Changing a nanobody against a DUF4178 domain-containing protein

Target, from Erythrobacter sp. YT30: MIPRVSGFSIAELELREPDSGWGLFEIGQVNWSTESGRLDVVMSDNLGELCLSFVEPISFRSQDEGDMIDYWAVRQDEDIDVAPLYSIEKSAYLAGLSGNAVSSFNGKLSHWLVAGNNQCVEVITYAENCPTVVETERY

Starting nanobody: DVQLQASGGGSVQAGGSLRLSCVASQNVLSEYTIGWYRQVPGSQRERVALISKGFILLAGSVEGRFTISRDNAKNSIYLQMNNLKPEDSAVYYCRAGGGNDYWGQGTQVTVSS

Predicted starting complex, target first:
């Protein structure tokens, strides 16, 4: 199974000027609220702070950045820019979640990768629940 | 080549709700980053909410109050604005961004205290 990776650059998110350099993001918080059903990942680089929000995640996990070797190999092979957020297709993580969540939704699931220099957070959501990005601080 | 028509503005008291609509002339909503900007006279347009294929972007000032959505069958995007505040008063413009920038006509939102 060879994953497919698509990155969402800061310029593509229209958060910063198109020719701005990429900072290395560091994840500072991972907040799960059972009350709101929302997972918030707070991350920052040298230019500012982002909050990435995932509504009603089916599954999520924190991973050491070094354990994501297969994703980084595909990113390099496909010349995909370094980014804070990726969409992953042909996901082994997703394949391992077959069963009740897949059958009850009668639709597609999405696999998201929040990439920090210190760690990564992977999130599985229903495909209709796009992540929401907010720039919470600009330095 | 893409034409955008915004509607749904009006006057409302603080705490109220409005729903803005933007209709595109072509079925291209799935390929463009589309959304809403607003402008108070004498200020630059500010980004409010965008929706793309893979993400939603919200201004911090409207997070939790505004929701952006789309209906590809109607070539439309919507901005549901709840718990409106006087500082939300502005002309709201829809925009489709990509290789070119396309802007709709503005729709006035006025929130009285």
């Amino acid at each position: 199974m060879i994953p497919r990776v698509s990155g969402f650059s800061i310029a593509e998110l229209e958060l910063r000027e198109p020719d701005s350099g990429w900072g290395l993001f560091e994840i500072g918080q991972v907040n799960w609220s059972t009350e709101s059903g929302r997972l918030d990942v707070v991350m920052s680089d040298n230019l500012g702070e982002l909050c990435l929000s995932f509504v009603e995640p089916i599954s999520f996990r924190s991973q050491d950045e070094g354990d994501m070797i297969d994703y980084w190999a595909v990113r390099q092979d496909e010349d995909i820019d370094v980014a804070p957020l990726y969409s992953i297709e042909k996901s082994a993580y997703l394949a391992g979640l077959s069963g009740n969540a897949v059958s009850s939704f009668n639709g597609k699931l999405s696999h998201w990768l929040v990439a920090g220099n210190n760690q990564c957070v992977e999130v599985i959501t229903y495909a209709e629940n796009c992540p929401t990005v907010v720039e919470t601080e600009r330095y | 080549d893409v034409q955008l028509q915004a509607s749904g503005g009006g006057s409302v008291q603080a705490g109220g709700s409005l729903r803005l609509s933007c209709v595109a002339s072509q079925n291209v909503l799935s390929e463009y980053t589309i959304g809403w900007y607003r402008q108070v006279p004498g200020s630059q347009r500010e980004r409010v909410a965008l929706i793309s294929k893979g993400f939603i972007l919200l201004a911090g000032s409207v997070e939790g109050r505004f929701t952006i959505s789309r209906d590809n069958a109607k070539n439309s995007i919507y901005l549901q604005m709840n718990n409106l505040k006087p500082e939300d008063s502005a002309v709201y413009y829809c925009r489709a961004g990509g290789g070119n920038d396309y802007w709709g006509q503005g729709t006035q939102v006025t929130v009285s205290s």

Both chains are numbered sequentially, without an antibody numbering scheme. The nanobody's CDR2 runs along a target strand, with Ile56 and Leu58 making backbone hydrogen bonds to target Pro131 and Val133. Its Phe55 and Leu57 cover a hydrophobic patch formed by target Phe8, Leu13 and Leu15. Nanobody Tyr37, Arg47, Leu50 and Arg95 gather around target Glu14, while nanobody Glu63 forms a salt bridge with target Arg38.

Every structure and effect here comes from a prediction model, and no binding has been measured. Each variant is compared with the parent sequence, the best design up to that point. All changes are in the nanobody.

1. What do F55I, L58V and R95N do together? Phe55 touches target Phe8 and Leu13, Leu58 lies against target Thr132 and pairs with the backbone of Val133, and Arg95 forms a salt bridge with target Glu14. Result: The variant underperforms in silico and has no reliable placement on the target. Neutral asparagine cannot keep the salt bridge, which may matter, but the changes cannot be judged separately.

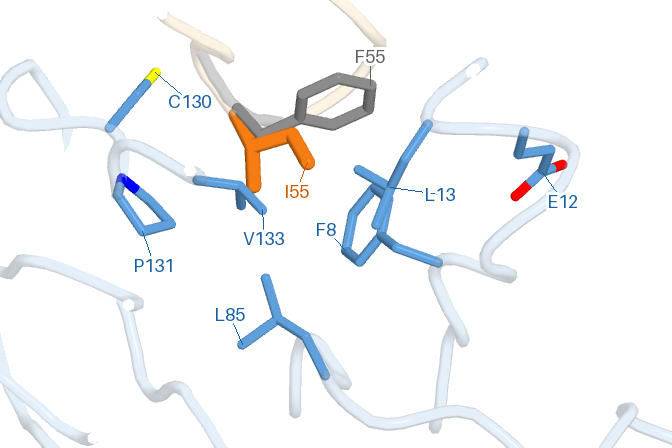
F55I near target Phe8, Leu13 and Leu85, with the variant overlaid on the parent's pose, the old side chain gray, the new one orange and target residues blue. Here and below, any dashes link polar atoms that lie close in one sampled model; only those that persist from model to model count as bonds in the text.

2. How does T33S fare alongside G54R? Thr33, in CDR1, grazes target Glu14, and Gly54, in CDR2, lightly brushes target Phe8, Trp112, Cys130 and Pro131. Result: Predicted affinity falls sharply, and the pose becomes uncertain. Either the methyl group lost at 33 or the bulk added at 54 could be responsible.

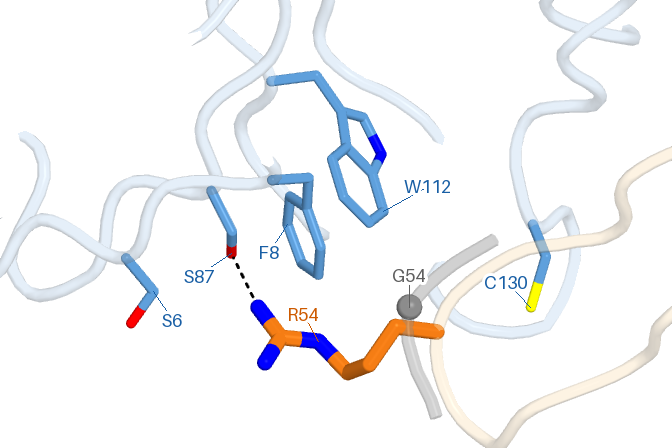
G54R beside target Phe8, Trp112 and Cys130.

3. What does G54R do alone? Gly54 has no side chain and only skims the surface around target Phe8 and Trp112. Result: Predicted affinity is about level, and the parent stays. Arg54 rests against target Phe8. Since arginine is tolerated, the previous loss probably comes from T33S or from the pairing.

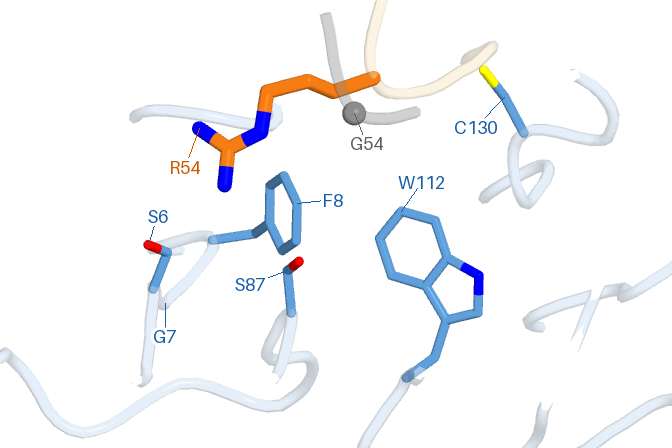
G54R with target Gly7, Phe8 and Trp112.

4. What happens when L57I accompanies G54R? Leu57 touches target Leu13 and Leu15, while Gly54 makes only glancing contact near target Phe8. Result: The variant performs much like the parent in silico and is not kept. Arg54 again meets target Phe8, and Ile57 retains only target Leu13. The patch seems to accept a differently branched hydrophobic side chain.

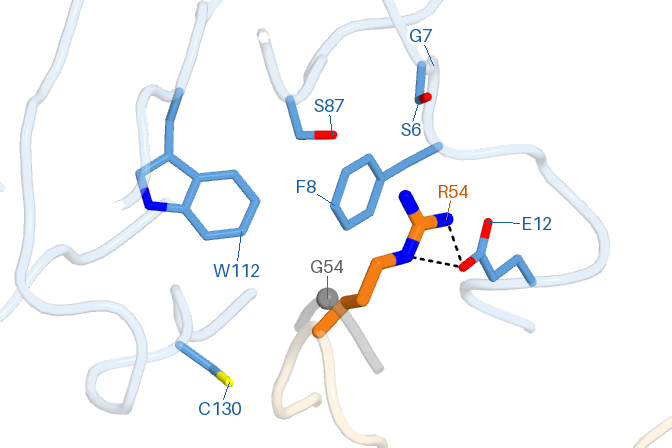
G54R near target Phe8, Ser87 and Trp112.

5. What is the effect of L57F with R95S? Leu57 sits on target Leu13 and Leu15, and Arg95, in CDR3, balances the charge of target Glu14. Result: The pair is predicted to impair binding severely, with no dependable pose. Removing the salt bridge is a plausible cause, though the bulkier ring may contribute.

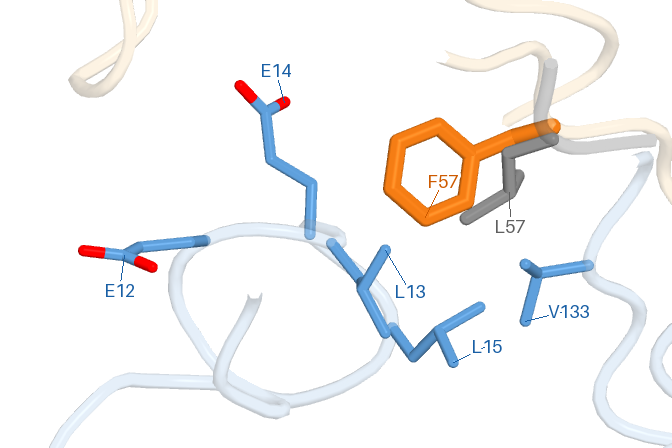
L57F among target Leu13, Leu15 and Val133.

6. How do L50I, G54Q and I56L combine? Leu50 contacts target Glu14, and Gly54 skims target Phe8 and Trp112. Ile56 leans on target Thr132 and bonds to the backbone of Pro131 and Val133. Result: The variant underperforms by a wide margin in silico, and the model cannot place it confidently. Isoleucine's beta branch favors an extended backbone, so leucine at 56 might weaken strand pairing, but no change is isolated.

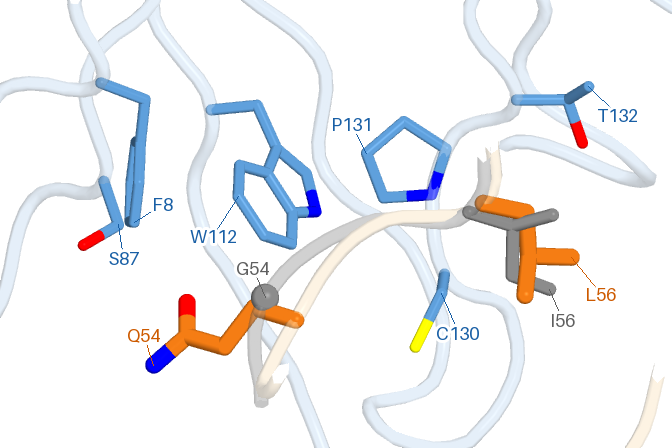
I56L and G54Q near target Phe8, Pro131 and Thr132.

7. What follows from G54S, L57R and R95I? Gly54 is close to target Phe8, Leu57 covers target Leu13 and Leu15, and Arg95 pairs with target Glu14. Result: Predicted affinity falls steeply, and no trustworthy pose emerges. Putting a charge on the hydrophobic patch and taking one from beside target Glu14 could both be costly.

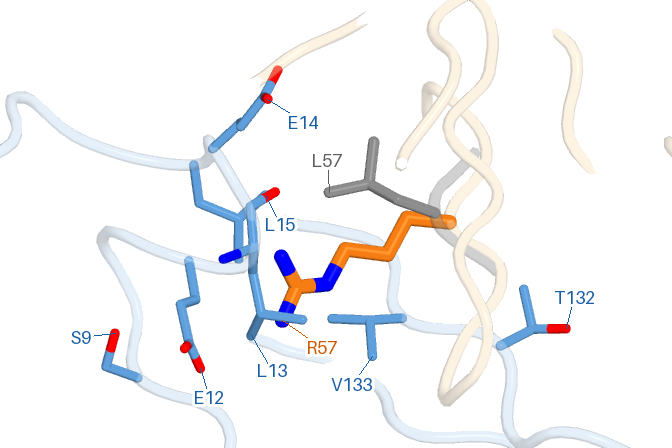
L57R near target Leu13, Leu15 and Val133, with the variant overlaid on the parent's pose.

8. How does L57Y behave with G54R? Leu57 contacts target Leu13 and Leu15, and Gly54 brushes target Phe8. Result: Binding is predicted to stay about the same, so the starting sequence remains the parent. Tyr57 touches target Leu15, Val133 and Glu135, hydrogen bonding to the last, and Arg54 meets target Phe8. Nanobody Arg47 also reaches target Leu15, and Phe55 reaches target Leu85. Losing target Leu13 at position 57 may offset these additions.

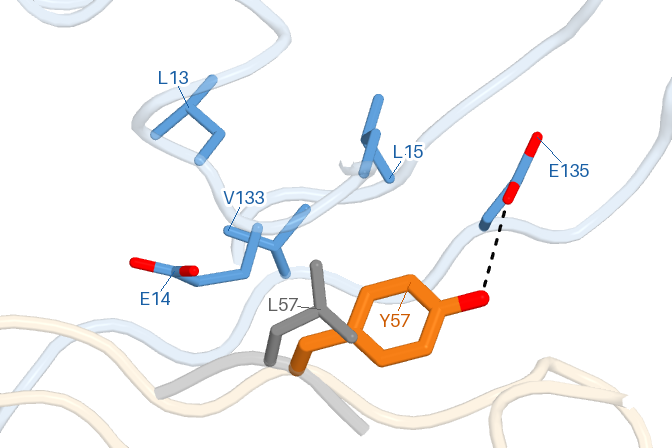
L57Y with target Leu15, Val133 and Glu135.

9. What do L50F, G54L and I56K do? Leu50 lies against target Glu14, Gly54 grazes target Trp112 and its neighbors, and Ile56 pairs with the target strand beside Thr132. Result: These changes are predicted to impair binding greatly and leave the pose unresolved. Crowding at 50 or a charged, unbranched residue at 56 might explain this.

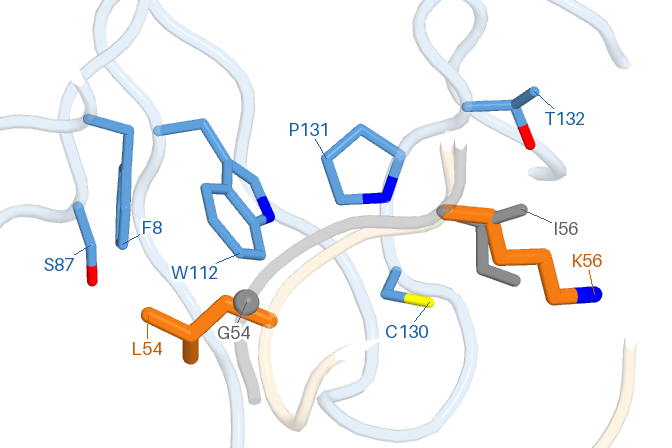
I56K and G54L near target Trp112, Pro131 and Thr132.

10. What comes of G54R, F55V and A59L? Gly54 skims target Phe8 and Trp112, Phe55 touches target Phe8 and Leu13, and Ala59 just reaches target Val134. Result: The variant outperforms in silico and becomes the parent sequence. Arg54 hydrogen bonds to target Ser110 and lies against Trp112. Val55 keeps the old contacts and adds target Leu85 and Trp112, while Leu59 has no consistent partner. The smaller valine may let the loop settle closer, though the gain belongs to the set.

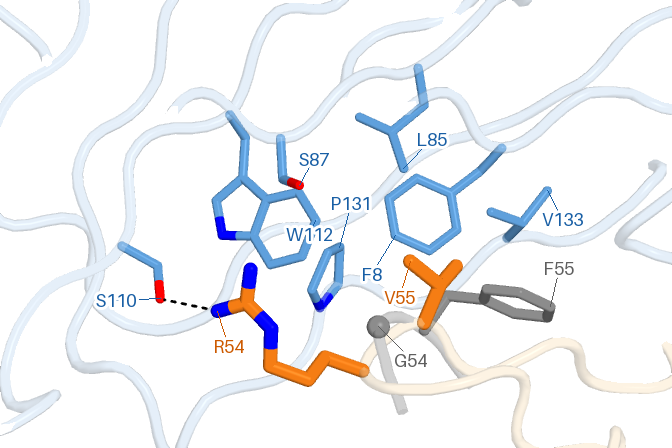
F55V and G54R among target Phe8, Leu85, Ser110 and Trp112.

11. How do L57Y and G99D affect this parent? Leu57 now touches only target Leu15, and Gly99, in CDR3, has no lasting target contact. Result: Predicted affinity rises, and both changes are carried forward. Tyr57 keeps target Leu15 and adds contact and a hydrogen bond with Glu135. Nanobody Leu58 and Gly60 gain backbone hydrogen bonds to target Glu135, so longer strand pairing may be the reason. Asp99 finds no steady partner, but an indirect contribution remains possible.

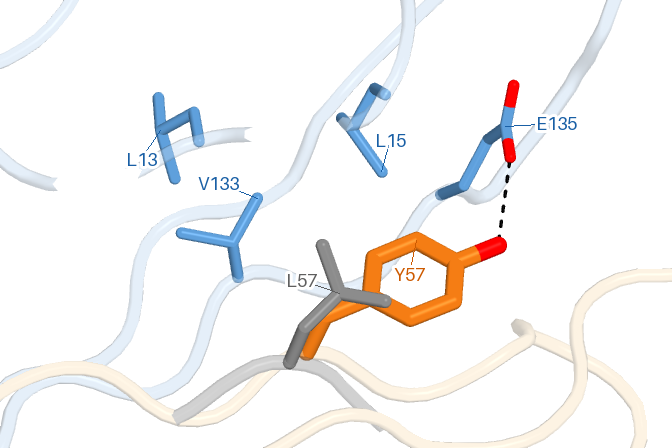
L57Y beside target Leu13, Leu15 and Glu135.

12. What does T33V do? Thr33 now rests against target Glu14. Result: Predicted affinity hardly moves, and the change is dropped. Val33 touches target Glu12 instead. Valine keeps threonine's branched shape, which serine lacks, so shape may count for more here than the hydroxyl.

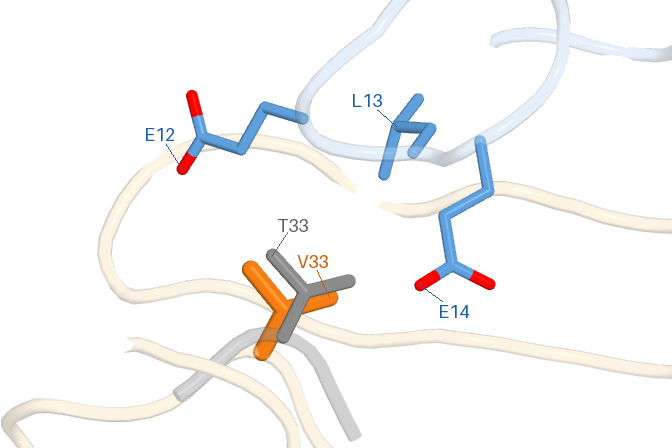
T33V near target Glu12, Leu13 and Glu14.

13. What is the effect of L58Y? Leu58 contacts target Thr132 and pairs with the backbone of Val133 and Glu135. Result: This single change is predicted to improve binding and enters the parent sequence. Tyr58 keeps the same partners. Elsewhere, Arg47 gains a hydrogen bond to the backbone of target Leu13, Tyr57 gains target Val133, and Val55 loses target Trp112. The broad ring may cover target Thr132 better, although the contacts do not establish this.

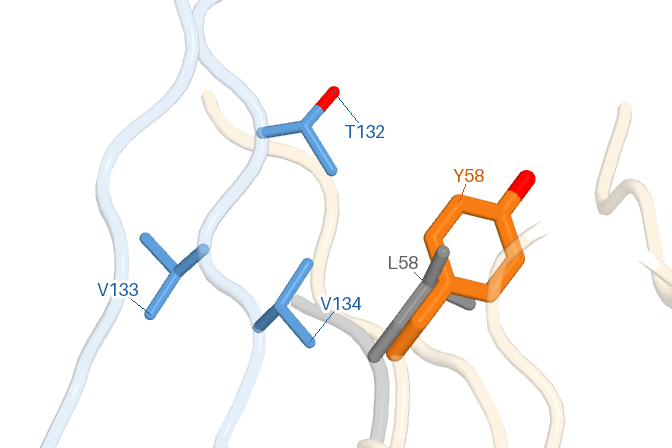
L58Y alongside target Thr132, Val133 and Val134.

14. How does Y58R compare? Tyr58 lies over target Thr132, with backbone hydrogen bonds to Val133 and Glu135. Result: The variant underperforms heavily in silico, so tyrosine stays. Arg58 keeps the backbone bonds but loses target Thr132, and Arg54 loses target Phe8. Strand pairing alone appears insufficient without the side-chain contact that leucine and tyrosine both supply.

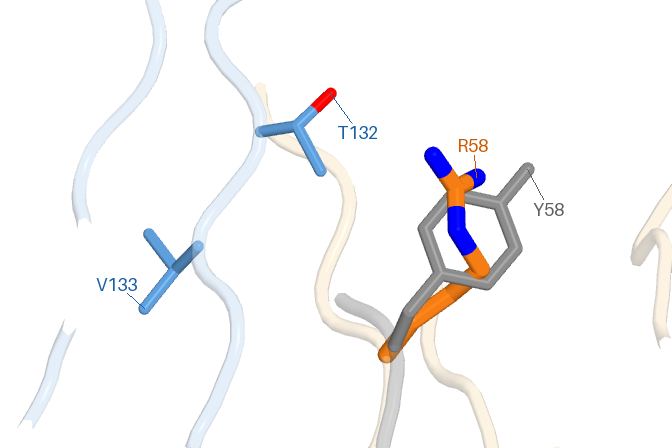
Y58R next to target Thr132 and Val133.

15. What happens with S52D and Y57V? Ser52, in CDR2, grazes target Ser9 and Glu12. Tyr57 touches target Leu13, Leu15, Val133 and Glu135, hydrogen bonding to the last. Result: Predicted affinity rises, and both changes are kept. Asp52 contacts target Phe8, Glu12 and Leu13, despite sharing Glu12's negative charge. Val57 retains the hydrophobic partners but gives up target Glu135. Nanobody Tyr37 and Leu50 regain target Glu14, and Val55 regains target Leu13. Arg47 loses target Leu13 and Leu15 but also moves away from the like charge of target Arg138. A closer overall fit may explain the gain, which cannot be assigned to either change.

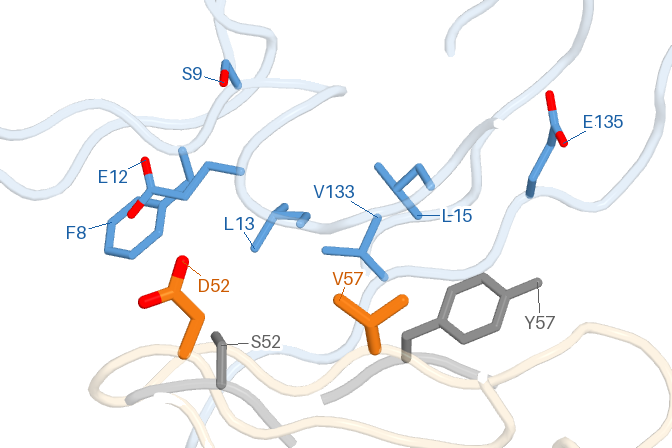
Y57V and S52D among target Phe8, Glu12, Leu13, Leu15 and Val133.

The best design overall carries S52D, G54R, F55V, L57V, L58Y, A59L and G99D. It far outperforms the starting nanobody in silico, and its interface is predicted with confidence.

Final sequence: DVQLQASGGGSVQAGGSLRLSCVASQNVLSEYTIGWYRQVPGSQRERVALIDKRVIVYLGSVEGRFTISRDNAKNSIYLQMNNLKPEDSAVYYCRAGGDNDYWGQGTQVTVSS

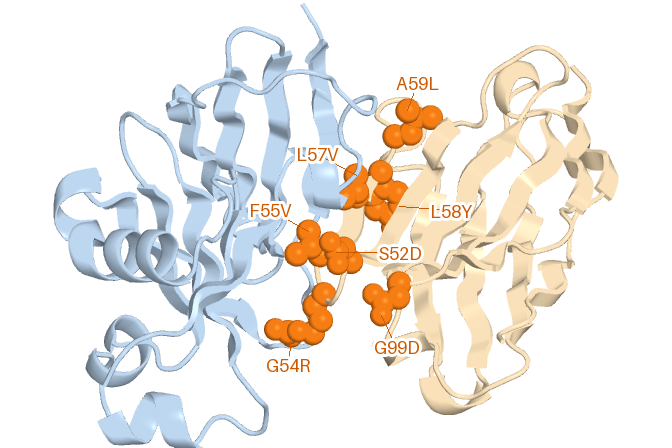
The final complex, with the target pale blue, the nanobody pale orange and side chains that differ from the start as orange spheres.

The predictions favor a CDR2 that pairs with the target backbone at Pro131 and Val133, with Ile56 and an uncharged, bulky residue at 58, best of those tried tyrosine, against target Thr132. Hydrophobic side chains at nanobody 55 and 57 suit the patch of target Phe8, Leu13, Leu15 and Leu85; valine serves at both, and tyrosine is accepted at 57. Nanobody Arg54 reaches target Ser110 and Trp112, and Asp52 fits beside target Phe8, though arginine alone brings no gain and aspartate is never tested alone.

Around target Glu14, the predictions favor keeping nanobody Tyr37 and Arg47 as hydrogen-bond donors, Leu50 for close contact and Arg95 for charge. The clearest thing to avoid is arginine at 58. Serine at 33 and replacements of Leu50, Ile56 or Arg95 also call for caution, since every variant containing one underperforms in silico, though always in company with other changes.